The starting design was a helical minibinder of 93 residues, modelled against the strands and loops of a DUF4402 domain-containing protein from Cetobacterium. Every structure and binding outcome described here came from computation, not experiment.

Target sequence: MKKILSSLFISIGVLAVAQEEAIMEVKAQVIKPLKVEVTKNIDFGKVVAGSFSRVDGEFKVTGEPGEKYIAYIKELGENSGEGTIEMVNSTDSSIKFPVRAWTDLFNFIPTINSKTGYNYHTVGVDLAVPTTQTPGSYTSNLTMIVRYE

Starting binder sequence: SKEEEALALLLAFYKAIGSPDEEARKLLKEAMEYAKENDPGDVKNLVAKVLGLAIADHPKFDPKAFLKAMGFKSINEYVEQIAKDIVEAVAAQ

This is the structural model for those sequences.
């Protein structure tokens, strides 16, 4: 009489460490830096005391086509399209007079032109010279600040 | 129509600054022609520039009071609505 030996195979399982993974996509869109430049200065030339004149100037903003940005005149504040600036005597800074400055930027969020990659912004000064103003050269500054929104 | 809505907004502005209604119709015509070949953001830029220069020419005009009376929070919101109406008007042609 034959006996059949049944061998029991005990599988020694290899301890596999269960792995979990997640993929994080790293994304960036590189855009052109903003550039601002003066393309027309405000120059009244020679004016007489008691006169009034208006002259405009121009800034050019270059950047990524189609991108929104914020532009303002520092001397007027970010939320104002107009205000008062001082015309200061070049040889005596205690001699000065106030004038109105204005812009086409009245709390507005422009877009870089999608075709050209730039915009123009108009600024201006209403120069009302006092009737008794000391003769001499007078200057002021208008500084455009730009940033992407 | 969207064209009539844009015109109504522009007419209200030019009446408030004391300019002729013709200025509103002129801007609407220019902006609609511009919108045929330019992106909505560029149309908004055009409208904003023209209105911004008009505000600069009328220093006694109170834009905050006007915008409040019209139901807008800012000049940006007002100009966006006009530009949107213009772009939609052109798309419907």
């Amino acid at each position: 009489m034959k006996k059949i030996l049944s061998s029991l195979f005990i599988s020694i399982g290899v301890l596999a460490v269960a792995q979990e993974e997640a993929i994080m996509e790293v994304k960036a869109q590189v855009i052109k830096p903003l550039k601002v430049e003066v393309t027309k200065n405000i120059d009244f030339g020679k004016v007489v005391a008691g006169s009034f004149s208006r002259v405009d100037g121009e800034f050019k903003v270059t950047g990524e086509p189609g991108e929104k940005y914020i532009a303002y005149i520092k001397e007027l504040g970010e939320n104002s399209g107009e205000g008062t600036i001082e015309m200061v005597n070049s040889t005596d800074s205690s001699i000065k007079f106030p004038v109105r400055a204005w812009t086409d930027l009245f709390n507005f969020i422009p877009t870089i032109n999608s075709k050209t990659g730039y915009n123009y912004h108009t600024v201006g000064v209403d120069l009302a010279v006092p009737t008794t103003q000391t003769p001499g050269s007078y200057t002021s500054n208008l500084t455009m600040i730009v940033r992407y929104e | 129509s969207k064209e009539e809505e844009a015109l109504a907004l522009l007419l209200a502005f030019y009446k408030a600054i004391g300019s002729p209604d013709e200025e509103a119709r002129k801007l609407l015509k220019e902006a609609m022609e511009y919108a045929k070949e330019n992106d909505p953001g560029d149309v908004k830029n055009l409208v904003a520039k023209v209105l911004g220069l008009a505000i600069a020419d009328h220093p006694k005009f109170d834009p905050k009071a006007f915008l409040k009376a019209m139901g807008f929070k800012s000049i940006n919101e007002y100009v966006e609505q006009i530009a949107k109406d213009i772009v939609e008007a052109v798309a419907a042609q």

The binder's third helix formed the core of the interface. Near its start, binder E37, N38, D39 and D42 made hydrogen bonds to the target loop bearing S114 and K115. In the middle, binder K44 and N45 bonded to the target backbone, while K49 formed a salt bridge with target D104. At the far end, binder A56 rested against target W102, and binder D57 paired with target R54. From the fifth helix, I75 and N76 met the target loop running from F106 to I109.

Each mutant was built from, and compared with, the best design so far, called the template.

## Mutant 1: I75L

I75L, in the fifth helix, increased predicted affinity. Isoleucine had lain against target F106 and N107. Leucine kept only the F106 contact, but the neighbouring binder residue, N76, gained a backbone-to-backbone hydrogen bond with target N107. Moving the side-chain branch away from the main chain may have let the two backbones settle together. This mutant became the template.

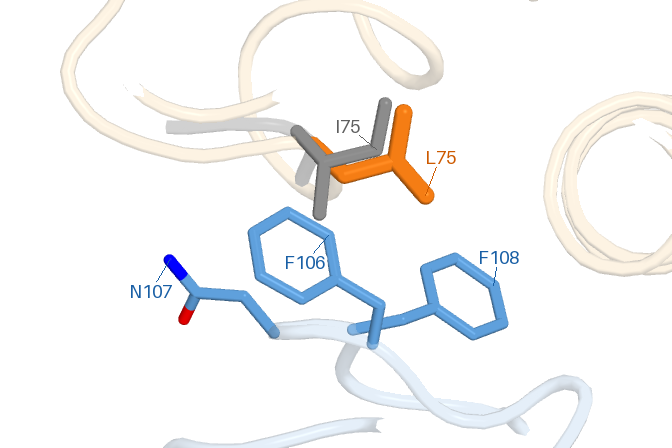
I75L beside target F106, N107 and F108, with the old side chain in gray, the new one in orange and target residues in blue. Dashes in these pictures mark polar contacts in a single prediction; the discussion ignores those that don't recur across predictions.

## Mutant 2: I55P

With I55P, in the third helix, predicted affinity decreased sharply. In the template, isoleucine only grazed target R100 and F106. Proline pressed against F106 and made a backbone hydrogen bond to R100, while binder P59 lost its contact with that arginine. Proline lacks the amide hydrogen that a helix normally uses, so distortion of the helix probably outweighed the new contacts.

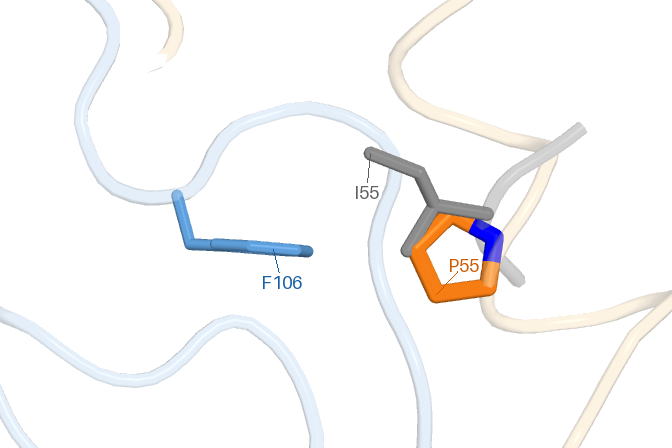
I55P next to target F106.

## Mutant 3: K73E/N76S

The double substitution K73E/N76S decreased predicted affinity. Binder position 73, in a loop, stayed at the fringe of target N107 with either charge. At position 76, serine preserved the contact with target F108 and the hydrogen bond to the I109 backbone, but lost the packing against I109 and the backbone bond to N107. The contacts pointed to serine as the likelier cause, although neither substitution was tested alone.

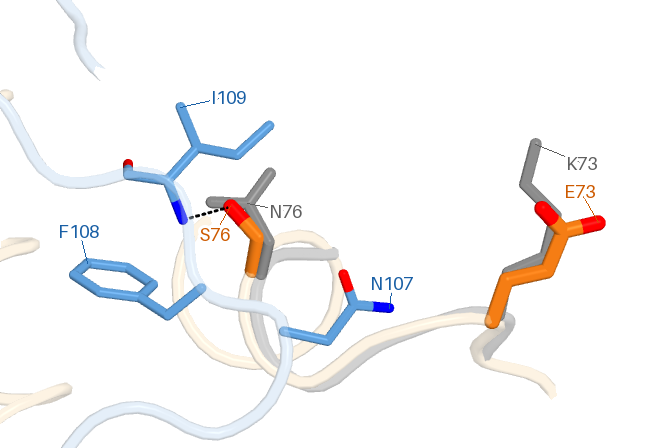
K73E/N76S with target N107, F108 and I109.

## Mutant 4: A56Y

A56Y, near the end of the third helix, brought a large decrease in predicted affinity. Alanine had fitted against target W102, its backbone hydrogen-bonded to R54 and R100. Tyrosine lay against target R54, W102 and G124 and bonded to D126, but the backbone bonds disappeared. Binder L53 also lost target D104 while gaining W102, and binder P59 lost target R100. The bulky ring appeared to have shifted this end of the helix out of its close fit.

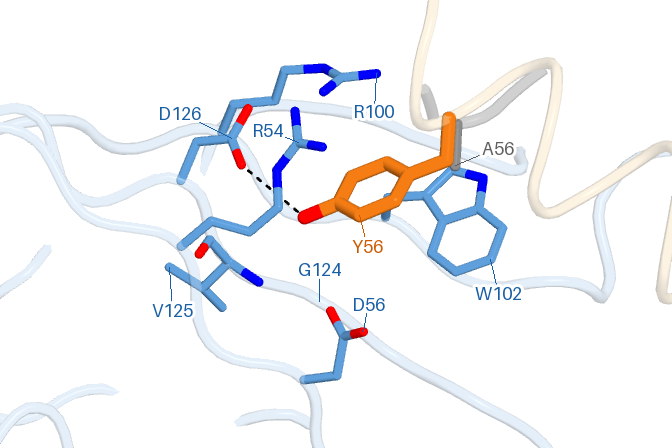
A56Y among target residues including R54, R100, W102, G124 and D126.

## Mutant 5: N76L

Predicted affinity fell steeply with N76L. Leucine is about the size of asparagine and still touched target F108 and I109, but the hydrogen bonds to the N107 and I109 backbones were gone. Target F106 gained a contact with binder I55 and lost one with binder P63. Despite the hydrophobic side chains of this target loop, its backbone seemed to need a polar partner.

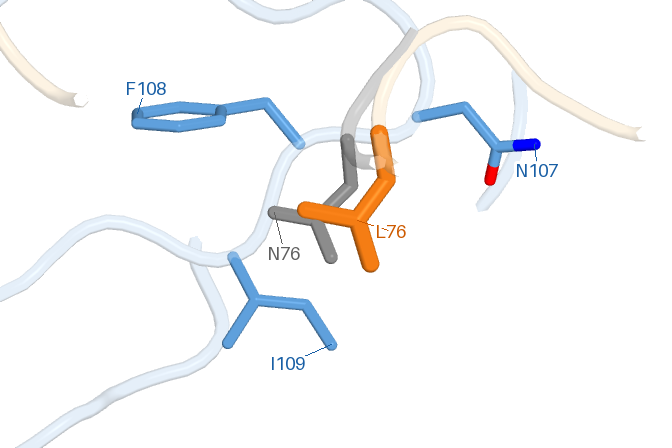
N76L alongside target N107, F108 and I109.

## Mutant 6: L75F

L75F left predicted affinity essentially unchanged. Phenylalanine retained leucine's contact with target F106 and extended to N107. The position evidently had room for an aromatic ring, but touching N107, as the original isoleucine had also done, brought no clear benefit. The template kept leucine.

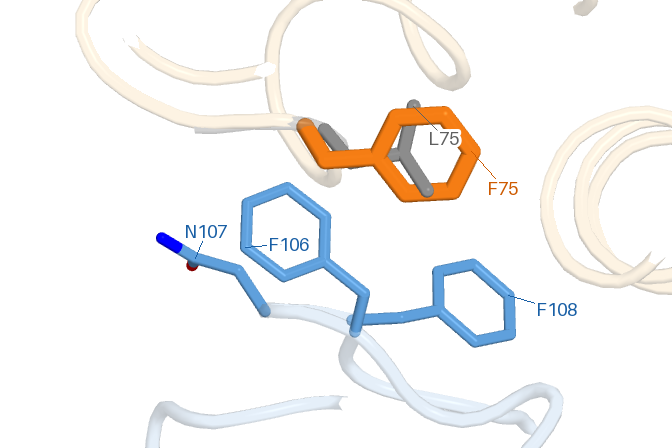
L75F with target F106, N107 and F108.

## Mutant 7: D39L/K49A

For D39L/K49A, predicted affinity decreased greatly, and the binder could not be placed reliably on the target. In the template, loop residue D39 had hydrogen-bonded to target S114. Binder K49 had formed a salt bridge with target D104 and hydrogen bonds to T122 and the Y120 backbone. Neither nonpolar side chain could make such bonds, so the mutant probably lost anchors at separate sites. The share due to each remained unknown.

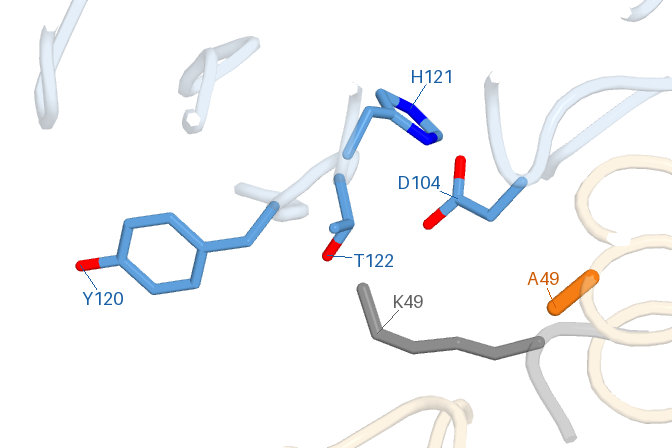
K49A, with the mutant laid onto the template's pose, near target D104, Y120, H121 and T122.

## Mutant 8: L53K

An increase in predicted affinity followed L53K, in the third helix. Leucine had sat against target D104 and T122, whereas lysine lay along W102, close to the like charge of target R54. Elsewhere, binder L75 gained packing and a backbone hydrogen bond with target N107. Lysine's long chain suits an aromatic face, and this contact, with the closer fit at the loop, may have outweighed the repulsion. L53K joined I75L in the template.

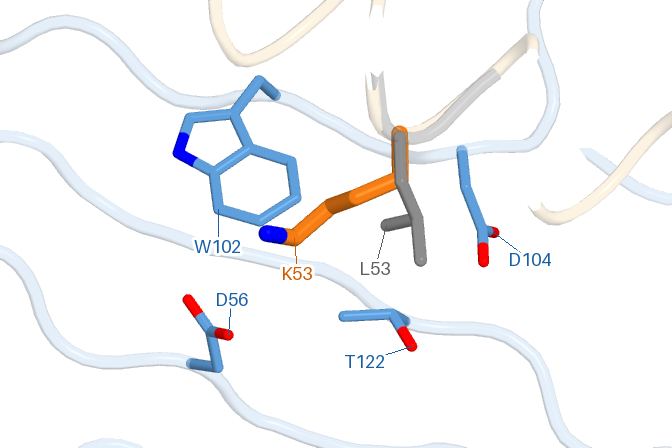
L53K amid target D56, W102, D104 and T122.

## Mutant 9: A56L/N76E

A56L/N76E decreased predicted affinity severely and yielded no dependable model of the complex. Binder A56 had nestled against target W102 with a backbone bond to R100, and binder N76 had held the target loop from N107 to I109. Both positions had already proved sensitive. Extra bulk at the first and a longer, charged side chain at the second were each plausible causes, but their effects could not be separated.

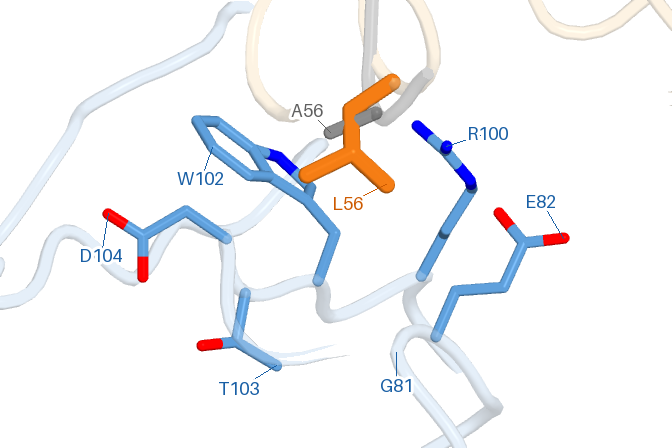
A56L with target residues including E82, R100, W102 and D104.

## Mutant 10: K49L

K49L, midway along the third helix, lowered predicted affinity. Leucine rested against target D104 and F108, but gave up lysine's salt bridge to D104 and its hydrogen bonds to T122 and the Y120 backbone. An unfavourable approach between binder K44 and target K68 also vanished, without making up the loss. Hydrocarbon was probably a poor replacement for a positive charge beside the target's carboxylate.

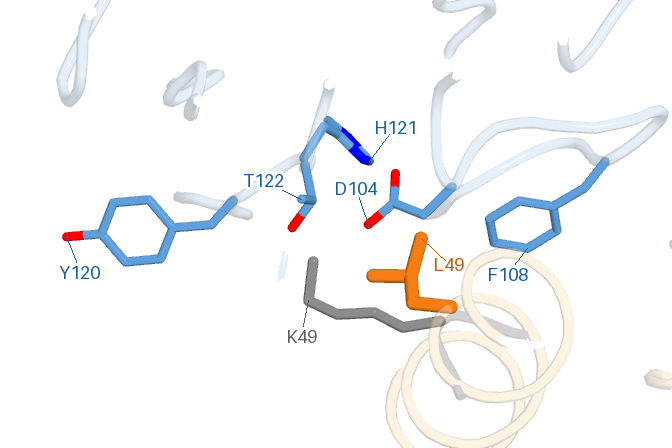
K49L facing target D104, F108, Y120, H121 and T122.

## Mutant 11: D57Y

Predicted affinity held about steady with D57Y, at the end of the third helix. The salt bridge to target R54 gave way to tyrosine packing against R54 and W102. Binder K53 meanwhile left those target residues and formed a salt bridge with target D56. The exchanges apparently balanced, and the substitution was not carried forward.

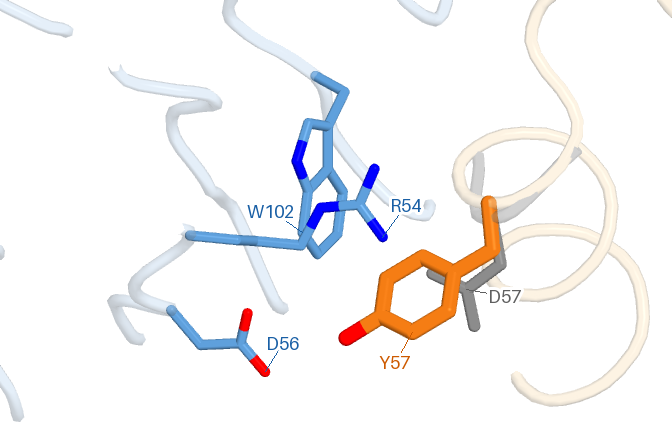
D57Y beside target R54, D56 and W102.

## Mutant 12: A48G/G52N

Together, A48G/G52N increased predicted affinity. The positions lay a turn apart on the third helix. Glycine at 48 surrendered most of alanine's contact with target F108. At 52, where glycine had scarcely reached the target, asparagine hydrogen-bonded to the backbones of D104 and F106 and fitted against D104, L105 and F106. Binder L67 and V79 gained contacts with target F106 and F108, respectively, although binder K49 lost its bond to target T122.

The asparagine appeared to fill a gap and satisfy the loop's backbone, but without single mutants the gain could be assigned only to the pair. Both substitutions entered the template.

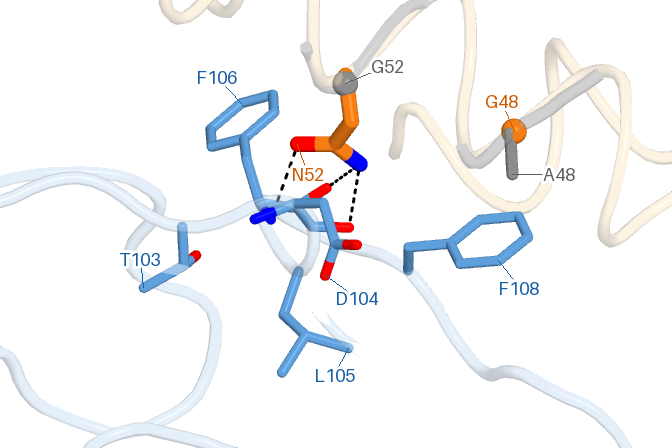
A48G/G52N with target T103, D104, L105, F106 and F108.

## Mutant 13: D57A

D57A made no appreciable difference to predicted affinity. Alanine hardly reached target R54, so that salt bridge was lost, as was the one between binder K49 and target D104. Binder K53 moved away from target R54 and W102 to touch and hydrogen-bond with T122, which may have compensated. As with tyrosine at this position, the pairing with R54 seemed dispensable. The template retained aspartate.

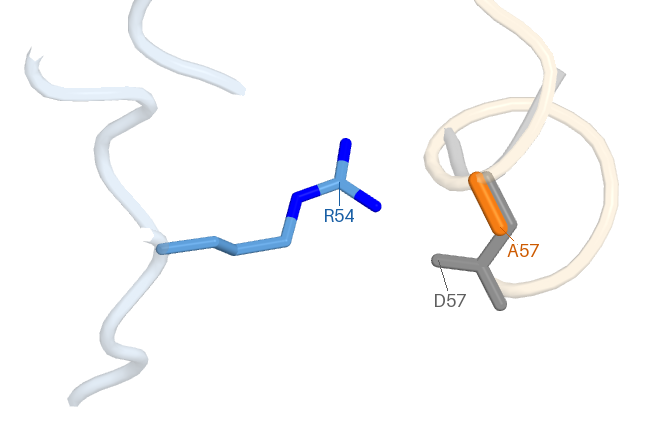
D57A opposite target R54.

## Mutant 14: P63A

After P63A, in the fourth helix, predicted affinity remained much the same. Proline and alanine both touched target F106, suggesting that a small nonpolar surface was enough and that the proline ring was not required. The template stayed as it was.

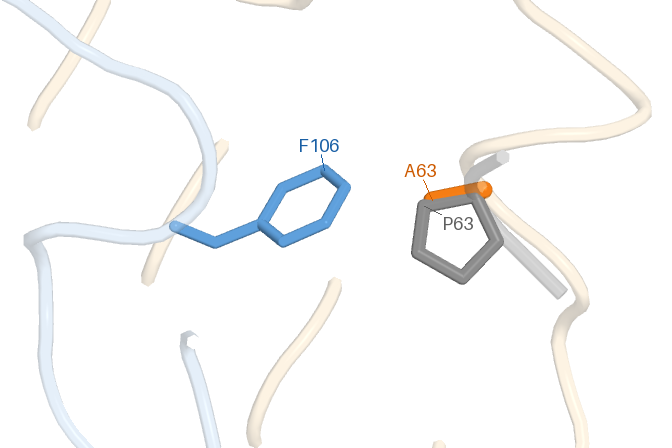
P63A next to target F106.

## Mutant 15: K73N

The loop substitution K73N was neutral for predicted affinity and was not retained. Asparagine, like lysine, made only glancing contact with target N107. The positive charge therefore seemed to contribute little. This fitted the idea that serine had caused the decrease in K73E/N76S, though it did not exclude a penalty from glutamate.

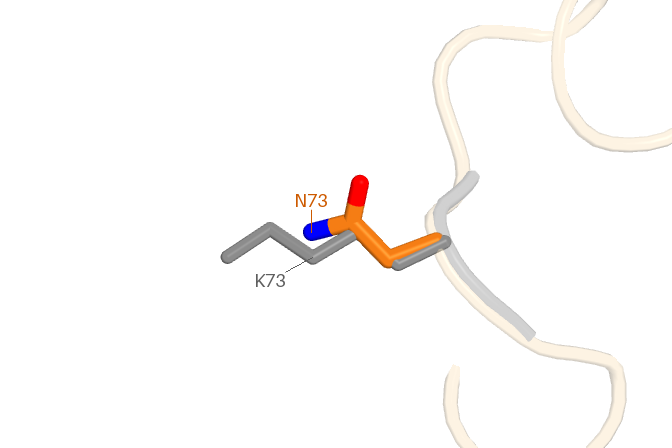
K73N, with no target residue near enough to be drawn.

## Mutant 16: N76V

N76V caused a large decrease in predicted affinity. Valine kept the contact with target F108 but lost the packing against I109 and the hydrogen bonds to the N107 and I109 backbones. Farther away, binder D39 and D42 lost packing against target S114 and N113, respectively, and binder K49 lost its salt bridge to target D104. As with leucine, a nonpolar side chain seemed unable to hold the target loop, and here the loosening appeared to spread along the interface.

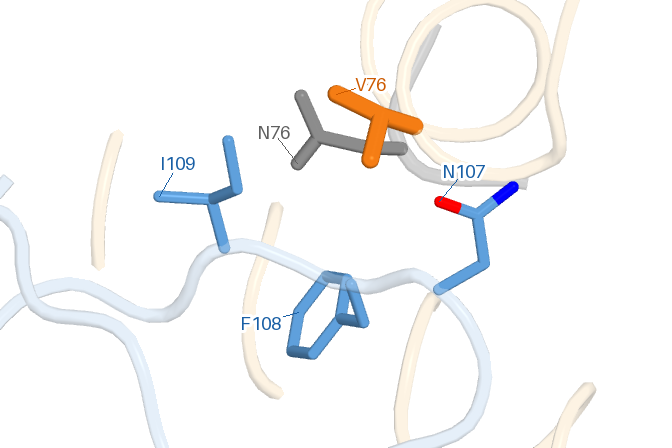
N76V alongside target N107, F108 and I109.

## The final design and the target's preferences

The best design was mutant 12, which carried A48G/G52N/L53K/I75L. Its predicted affinity was far higher than that of the starting design, and its interface was modelled with confidence.

Final binder sequence: SKEEEALALLLAFYKAIGSPDEEARKLLKEAMEYAKENDPGDVKNLVGKVLNKAIADHPKFDPKAFLKAMGFKSLNEYVEQIAKDIVEAVAAQ

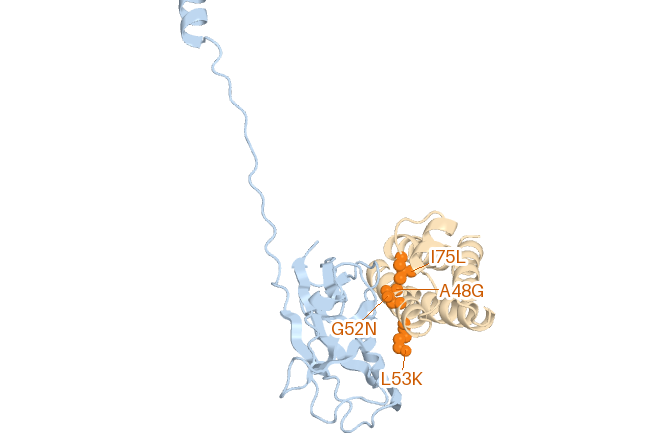
The final complex, with the target in pale blue, the binder in pale orange and side chains that differ from the start as orange spheres.

The predictions favoured a binder that engaged both the backbone and the aromatic side chains of the target loop from D104 to I109. Asparagine served the backbone at binder position 76, where every mutant that replaced it fared worse, and at 52, where it arrived together with glycine at 48. Nonpolar binder residues, including L67, L75 and V79, covered target F106 and F108. At position 75, leucine was preferred to isoleucine, and phenylalanine did about as well as leucine.

Along the binder's third helix, the predictions favoured lysine at 49 facing target D104, lysine over leucine at 53 beside target W102, and a small residue, alanine, at 56. The polar contacts from binder E37, N38, D39 and D42 persisted, though none was tested alone. Binder positions 57, 63 and 73 tolerated the single substitutions tried. The changes to avoid, as modelled, were proline at 55, bulk at 56, and nonpolar side chains at 49 or 76, where packing did not replace the lost polar bonds.